# Tuning a nanobody against the RNA chaperone Hfq

## The starting design

The starting design is a nanobody, a single antibody variable domain, modelled against the RNA chaperone Hfq from Thermoanaerobaculum. All structures and effects on binding described here are computer predictions, not laboratory measurements.

Target sequence: MENNQQKPSMDVQDSFLATLRREGKPVFVYLLTGKRLTGFIKRFDRYCLVVESHGQEHLVFKHAVASLCLARGEGEGGS

Starting nanobody: QVQLQESGGGLVQPGGSLRLSCAASGTILSDSALGWYRQAPGKERELVASIAIKGSLFYAESVEGRFTISRDNVKNTLYLQMNSLKPEDTAMYYCRDNTKGSWGQGTQVTVSS

Folding the sequences together gives this model.
């Protein structure tokens, strides 16, 4: 492993996905086809995400993803 | 041996309200991301609302402004307050511990005039 690691964007991607998975926050996954998945990141690697959308796991290839963001998380917090 | 038990479903008229409860045993809900899901006959199950481990909330567009998810850590219970109910809200409602993957048995909500 003699990579100079001058690509911080990979670290940003892993950190972003790992935080969302750990916290159980839902995401919108925008696919290049124009479709949007709403769900939870369960696992990921270099090439793929496993997104649980509406209780069903989807294997999503990262090269088919346009972007990924937090699903809208505004709440009143009425407790 | 996580167990989730929903209650509070029933028959209501359009515009009415219900509060669903999901009592948990064998797990501590404050340690988990939690969700309410629903499945109408002949349709796929859908996420309705969720609460992340640190408390941020999500609502499906179809219920935003009408439904409120909350958690009582002392009672170890998840709630869904459903206001301004519509016939299209008719479904079996399930609570889920999204972190551990556990499902409740479901409670029926029927909105009919």
């Amino acid at each position: 492993m003699e990579n100079n690691q001058q690509k911080p964007s990979m670290d940003v991607q892993d950190s972003f996905l790992a935080t969302l998975r750990r916290e159980g926050k839902p995401v919108f996954v925008y696919l290049l086809t124009g479709k949007r998945l709403t769900g939870f990141i369960k696992r990921f690697d270099r090439y793929c995400l496993v997104v649980e959308s509406h209780g069903q796991e989807h294997l999503v290839f990262k090269h088919a993803v346009a972007s990924l963001c937090l699903a809208r998380g505004e709440g009143e917090g009425g407790s | 041996q996580v167990q989730l038990q929903e209650s509070g479903g029933g028959l209501v008229q359009p515009g009415g309200s219900l509060r669903l409860s999901c009592a948990a045993s064998g797990t501590i809900l404050s340690d988990s991301a939690l969700g309410w899901y629903r499945q109408a006959p002949g349709k796929e199950r859908e996420l309705v609302a969720s609460i992340a481990i640190k408390g941020s909330l999500f609502y499906a567009e179809s219920v935003e402004g009408r439904f409120t998810i909350s958690r009582d850590n002392v009672k170890n219970t998840l709630y869904l307050q459903m206001n301004s109910l519509k016939p299209e809200d008719t479904a079996m409602y399930y609570c889920r511990d999204n972190t551990k993957g556990s499902w409740g048995q479901g409670t029926q909500v029927t909105v009919s005039s």

Residues are numbered sequentially along each chain, not by an antibody convention.

The nanobody makes many of its contacts through CDR2, its second binding loop. Its Ala52, Ile53 and Lys54 meet Hfq's Glu23 and Lys25, where a helix gives way to a loop, and its Phe58 rests on a largely nonpolar patch around Hfq's Pro26 and Phe28. From CDR3, Arg96 and Asn98 reach Hfq's strand residues Phe40, Lys42 and Glu52. The nanobody's framework adds contacts with Hfq's Phe40, His54 and Arg72.

Each mutant is built from, and compared with, the best design so far, called the parent sequence.

## S50G

S50G, in CDR2, is predicted to impair binding. The parent's Ser50 only grazes Hfq's Pro26 and Phe40, yet with glycine there the model finds no reliable docking arrangement. So light a contact hardly explains the loss, though glycine may loosen the nanobody's backbone.

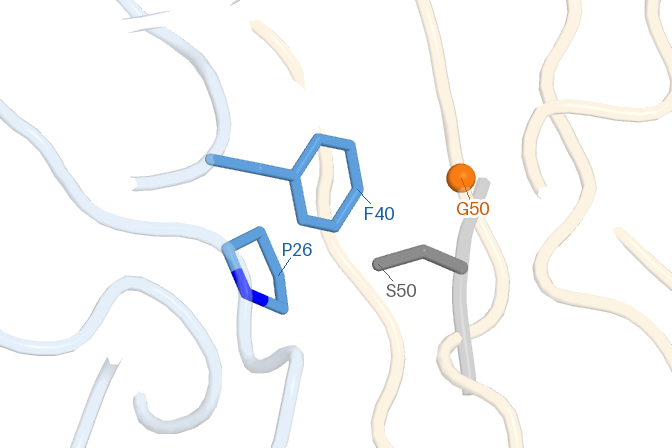
S50G is shown beside Hfq's Pro26 and Phe40, with the old side chain in gray, the new one in orange and target residues in blue. Only one of the repeated predictions is pictured each time, with dashes for its possible hydrogen bonds; some don't hold up in repeat predictions, and the text doesn't count them.

## L57I

L57I is predicted to be tolerated, with little change in affinity. In CDR2, Leu57 forms a backbone hydrogen bond with Hfq's Gly73 and lies against its Gly75, whereas isoleucine keeps no consistent contact. These interactions with the glycine-rich tail apparently contribute little, and the parent sequence is retained.

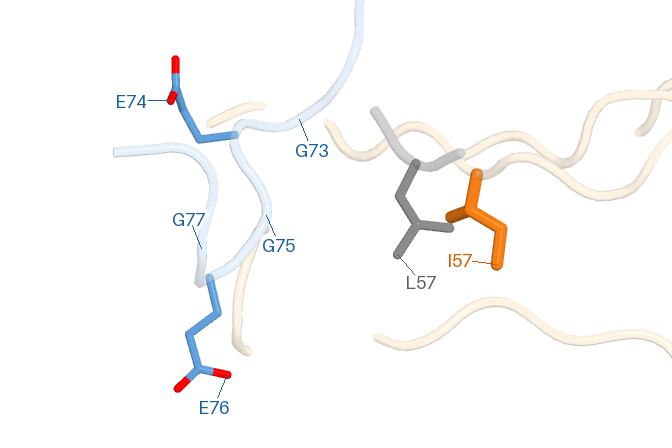
L57I is shown with Hfq's tail from Gly73 to Gly77.

## A33R

Predicted affinity falls with A33R. The methyl group of Ala33, in CDR1, sits against Hfq's Gly24, and the arginine mutant cannot be placed with confidence. A glycine lets the other chain come very close, probably leaving too little space for a long, charged side chain.

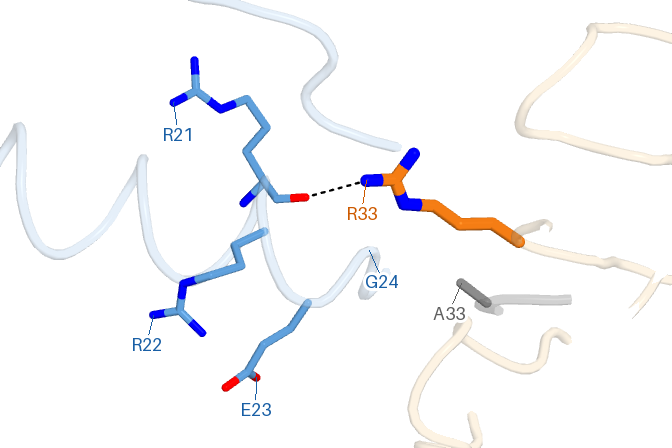
A33R is shown near Hfq's Arg21, Arg22, Glu23 and Gly24.

## S50Y

S50Y is predicted to be damaging. Serine's light touch on Hfq's Pro26 and Phe40 might suggest room to fill, but tyrosine leaves the docking uncertain. Since glycine also fares poorly, the position seems to suit a side chain that is present but small.

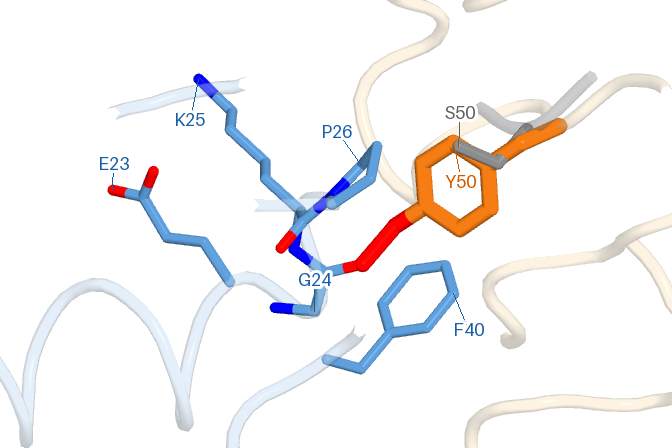
S50Y is shown with Hfq's Glu23 to Pro26 and Phe40.

## A52Q

A52Q is predicted to weaken binding. Ala52 of CDR2 nestles against Hfq's Lys25, and no dependable complex emerges with glutamine. The longer, polar side chain may hold the two surfaces apart.

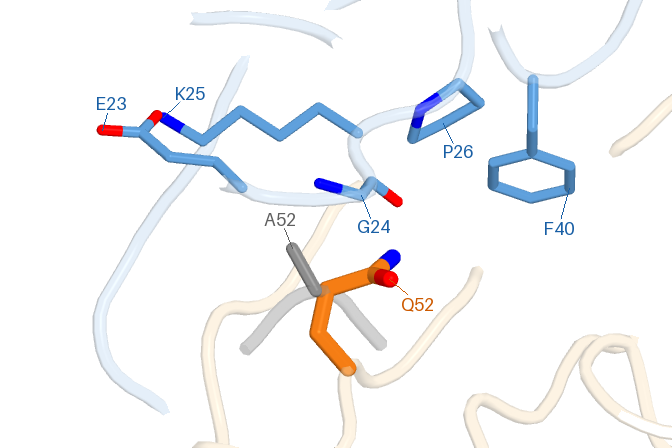
A52Q is shown beside Hfq's Gly24, Lys25, Pro26 and Phe40.

## K54R

With K54R, predicted affinity is essentially unchanged. Lysine and arginine at this CDR2 position both lie against Hfq's Glu23 and form a salt bridge with it. Either positive group appears to serve, and Lys54 stays in the parent sequence.

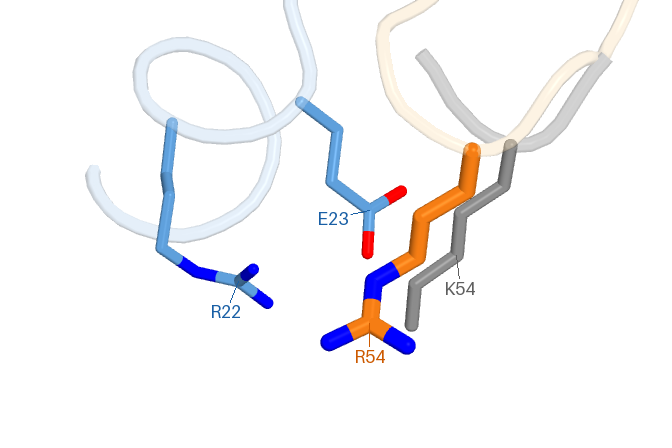
K54R is shown next to Hfq's Arg22 and Glu23.

## L57F, F58L and Y59R

Together, the CDR2 substitutions L57F, F58L and Y59R are predicted to impair binding. In the parent, Leu57 meets Hfq's Gly73 and Gly75, Phe58 covers its Pro26, Phe28, Thr38 and Ala71, and Tyr59 brushes its Arg72, Glu74 and Gly75. The mutant has no trustworthy bound position. Removing the well-packed ring at 58 is a plausible cause, but this mutant cannot separate the three effects.

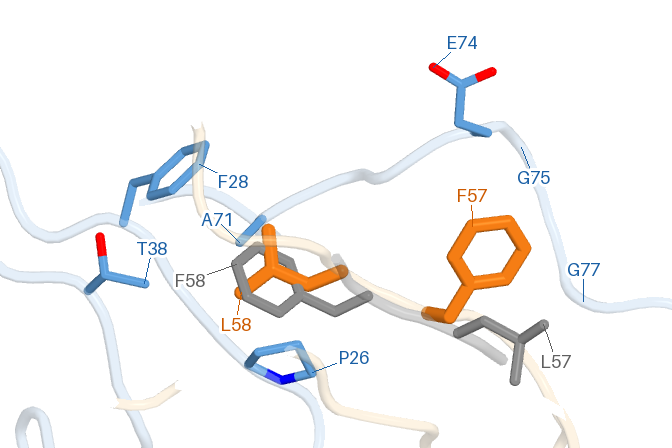
F58L and L57F are shown with Hfq's Pro26, Phe28, Thr38, Ala71, Glu74 and Gly75.

## F58I

On its own, F58I lowers predicted affinity. Phenylalanine lays a flat ring across Hfq's Pro26, Phe28, Thr38 and Ala71, while isoleucine gives no convincing fit. Isoleucine is also hydrophobic, so the result suggests that size and shape matter on this patch.

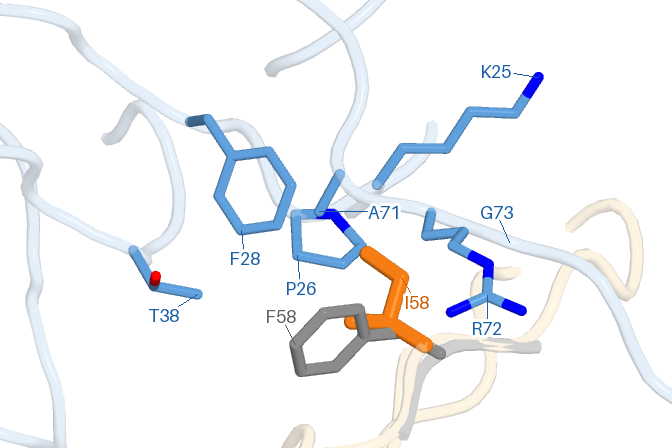
F58I, laid onto the earlier design's pose, is shown with Hfq's Pro26, Phe28, Thr38 and Ala71.

## F58M

F58M is predicted to be damaging. Methionine is flexible and can often adapt to a nonpolar pocket, yet the model cannot settle on how this mutant docks. A thin chain probably cannot reproduce the broad contact that an aromatic ring makes with Hfq's Pro26 and Phe28.

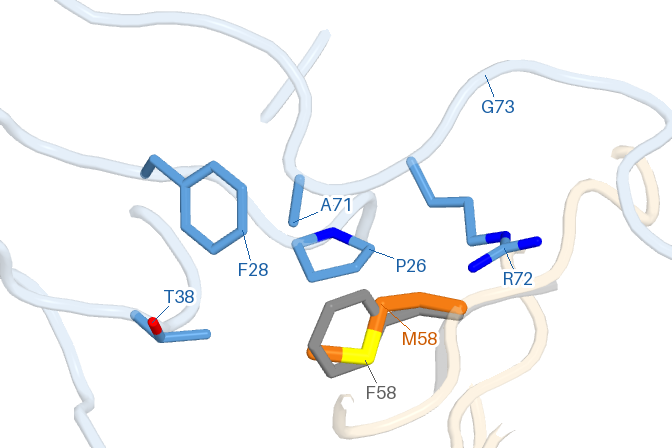
F58M is shown against Hfq's Pro26, Phe28, Thr38 and Ala71.

## R96N

R96N is predicted to be roughly neutral. Arg96 of CDR3 forms a salt bridge with Hfq's Glu52, and the shorter, uncharged asparagine makes no lasting contact. Salt bridges can yield little net gain because both charges must shed water, which may be the case here. The parent sequence keeps Arg96.

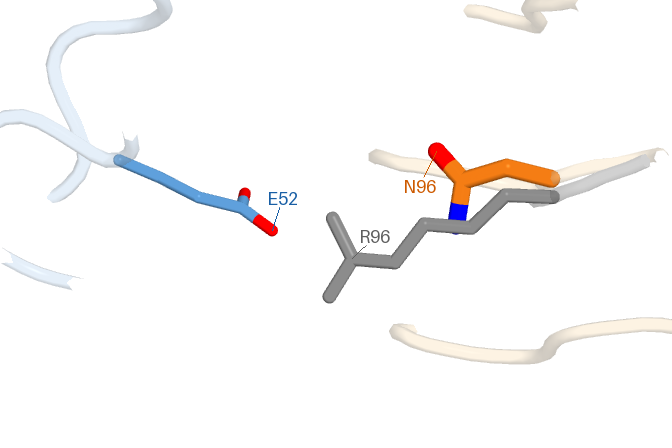
R96N is shown opposite Hfq's Glu52.

## I53E

Predicted affinity drops with I53E. Ile53 of CDR2 leans on Hfq's Glu23 and shares a backbone hydrogen bond with it, whereas the mutant's placement is unresolved. Glutamate could in principle keep the backbone bond, but its negative charge is likely to repel that of Glu23.

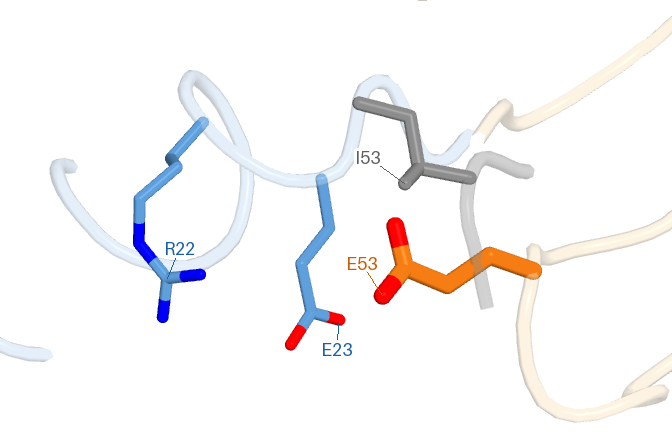
I53E is shown beside Hfq's Arg22 and Glu23.

## A52H

A52H is predicted to impair binding. A bulky ring replaces the methyl group that touches Hfq's Lys25, and no well-defined complex results. As with glutamine, crowding is a reasonable explanation.

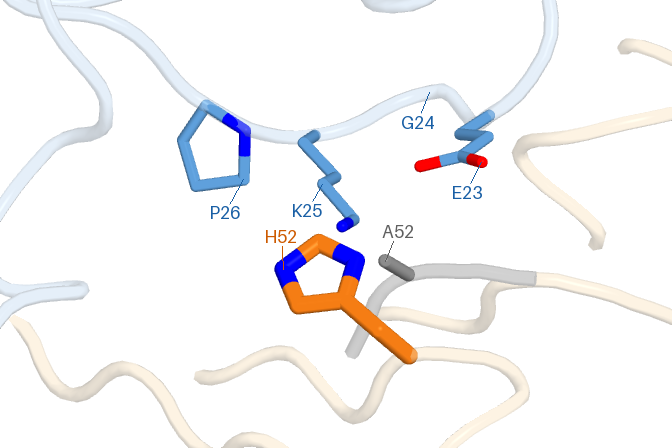
A52H is shown with Hfq's Glu23, Gly24, Lys25 and Pro26.

## F58S

The F58S mutant is predicted to bind less well. Small, polar serine offers little to the patch formed by Hfq's Pro26, Phe28, Thr38 and Ala71, and the docking becomes unreliable. With the isoleucine and methionine results, this points to a need for the large ring.

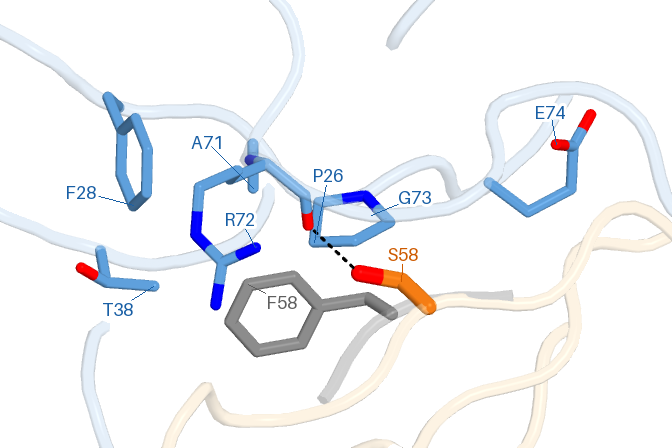
F58S is shown facing Hfq's Pro26, Phe28, Thr38 and Ala71.

## A52G

A52G reduces predicted affinity. Glycine removes the methyl group resting on Hfq's Lys25, and the model loses confidence in the complex. Crowding cannot explain this result. Alanine seems to be the appropriate size, supplying packing and backbone restraint that glycine lacks without the bulk of glutamine or histidine.

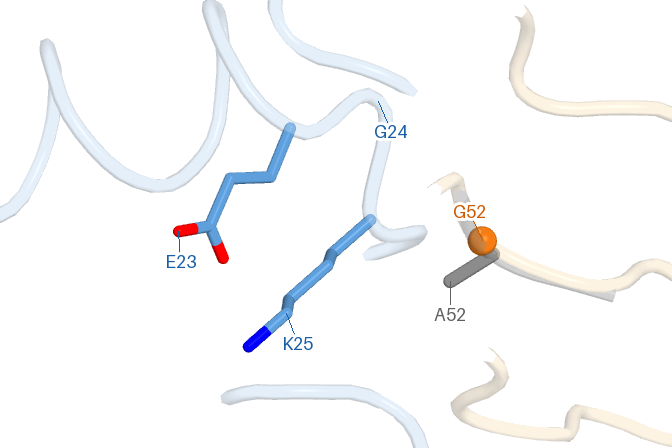
A52G is shown near Hfq's Glu23, Gly24 and Lys25.

## S56Y

S56Y is predicted to improve binding greatly. Ser56 of CDR2 only skims Hfq's Lys25 and Gly73. Tyrosine packs against Hfq's Lys25, Pro26 and Leu70 and forms a hydrogen bond to the backbone of its Ala71. The gain probably reflects tyrosine's dual character: a ring that covers nonpolar surface and a hydroxyl that can anchor it. This mutant becomes the parent sequence.

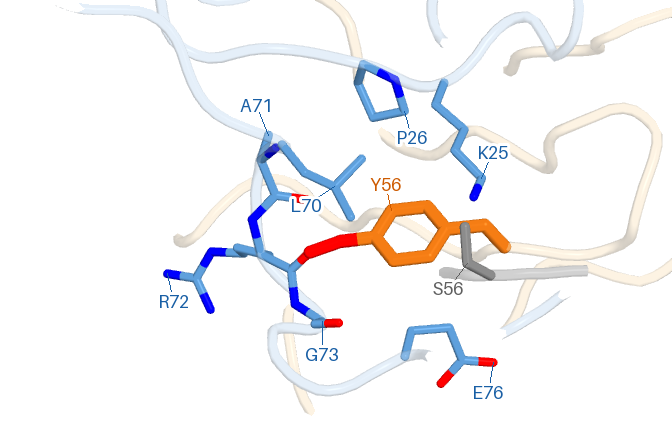
S56Y is shown among Hfq's Lys25, Pro26, Leu70, Ala71 and Gly73.

## I53V, Y56L and F58L

Combining I53V, Y56L and F58L makes predicted affinity fall sharply. In the parent, Ile53 holds Hfq's Glu23, while Tyr56 and Phe58 both contact its Pro26 and Ala71, with Phe58 now also reaching its Arg72. The mutant yields no credible docking. All three replacements are hydrophobic but smaller, and both rings are lost, so reduced packing is a likely cause, although no single substitution can be blamed.

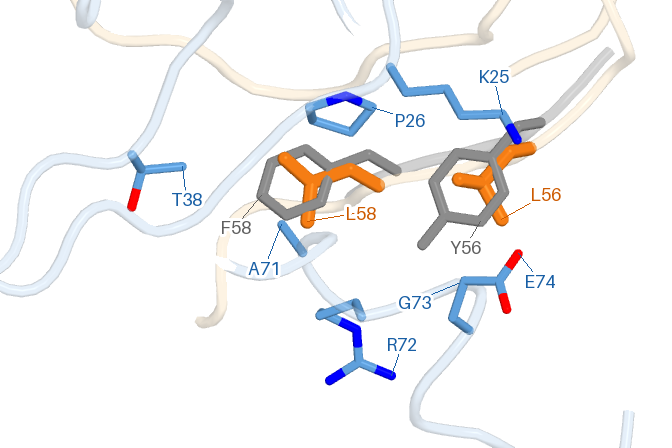
Y56L and F58L are shown with Hfq's Lys25, Pro26, Thr38, Ala71 and Arg72.

## L57T

L57T is predicted to be advantageous. With Tyr56 beside it, Leu57 no longer touches the target consistently, and threonine makes only glancing contact with Hfq's Glu74. The contacts do not account for the gain. Since isoleucine was neutral in the earlier parent, threonine's polarity may suit this site better than a purely hydrocarbon side chain. Thr57 is carried forward.

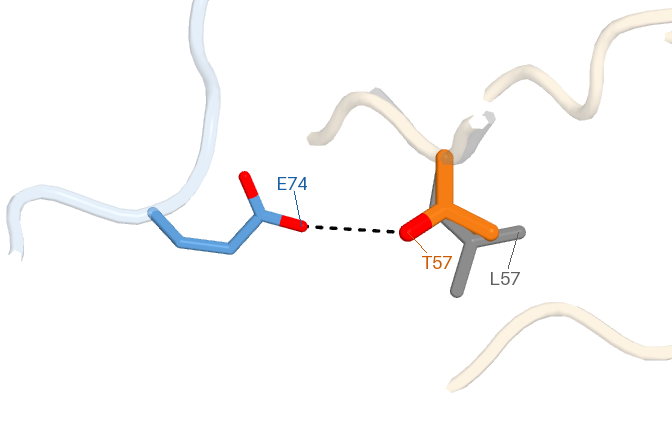
L57T is shown next to Hfq's Glu74.

## S32N, N98H and G101D

Predicted affinity rises when S32N, N98H and G101D are made together. Position 32, in CDR1, has no persistent target contact before or after. In CDR3, His98 preserves asparagine's packing on Hfq's Phe40 and the backbone hydrogen bond to its Lys42.

Where Gly101 made no steady contact, aspartate forms a salt bridge with Hfq's Lys42, though it also sits near the like charge of Hfq's Glu52. The nanobody's framework residue Tyr37 gains a hydrogen bond to that glutamate. These new polar contacts may contribute, but the benefit can be assigned only to the three substitutions as a set. All are kept.

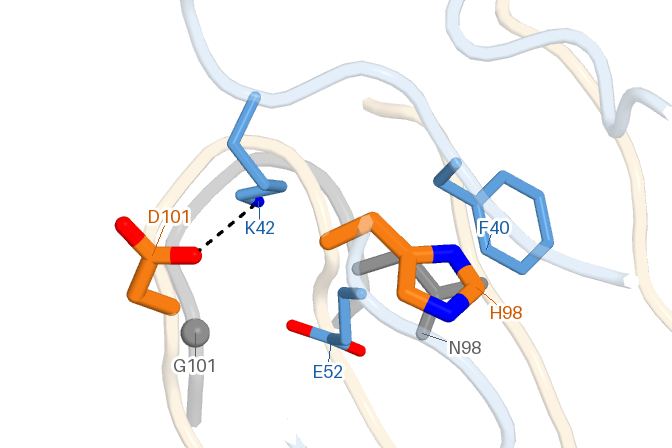
N98H and G101D are shown with Hfq's Phe40, Lys42 and Glu52.

## The final design

The best design overall carries S32N, S56Y, L57T, N98H and G101D. It is predicted to bind far better than the starting nanobody, and its interface is modelled with confidence.

Final nanobody: QVQLQESGGGLVQPGGSLRLSCAASGTILSDNALGWYRQAPGKERELVASIAIKGYTFYAESVEGRFTISRDNVKNTLYLQMNSLKPEDTAMYYCRDHTKDSWGQGTQVTVSS

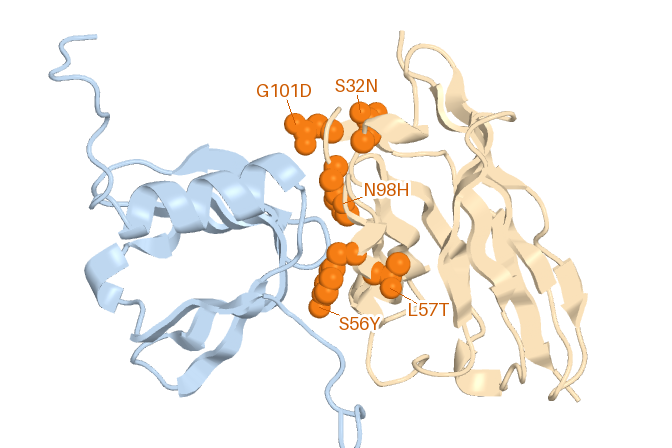
The whole final complex is shown with Hfq in pale blue, the nanobody in pale orange and the side chains that differ from the start as orange spheres.

## What this target wants from a binder

The predictions favor two aromatic side chains in CDR2, gathered around Hfq's Pro26. The binder's Phe58 covers the patch extending to Hfq's Phe28 and Thr38, and its Tyr56 adds packing on Hfq's Lys25 and Leu70 and a hydrogen bond to the Ala71 backbone. Every mutant that gives up either ring has lower predicted affinity.

Nearby, the predictions favor small side chains at the binder's Ala33, Ser50 and Ala52. Bulk is to be avoided at all three, as is glycine at 50 and 52. Facing Hfq's Glu23, isoleucine is preferred to an acidic residue at 53, and lysine or arginine serves at 54. At 57, a small polar threonine is favored over leucine when Tyr56 is present.

On the CDR3 side, the favored design packs His98 on Hfq's Phe40 and pairs Asp101 with Hfq's Lys42, though neither substitution is tested alone, and the salt bridge from the binder's Arg96 appears dispensable in the starting design. Above all, the predictions favor broad aromatic packing around Hfq's Pro26, with compact residues where the two chains come closest.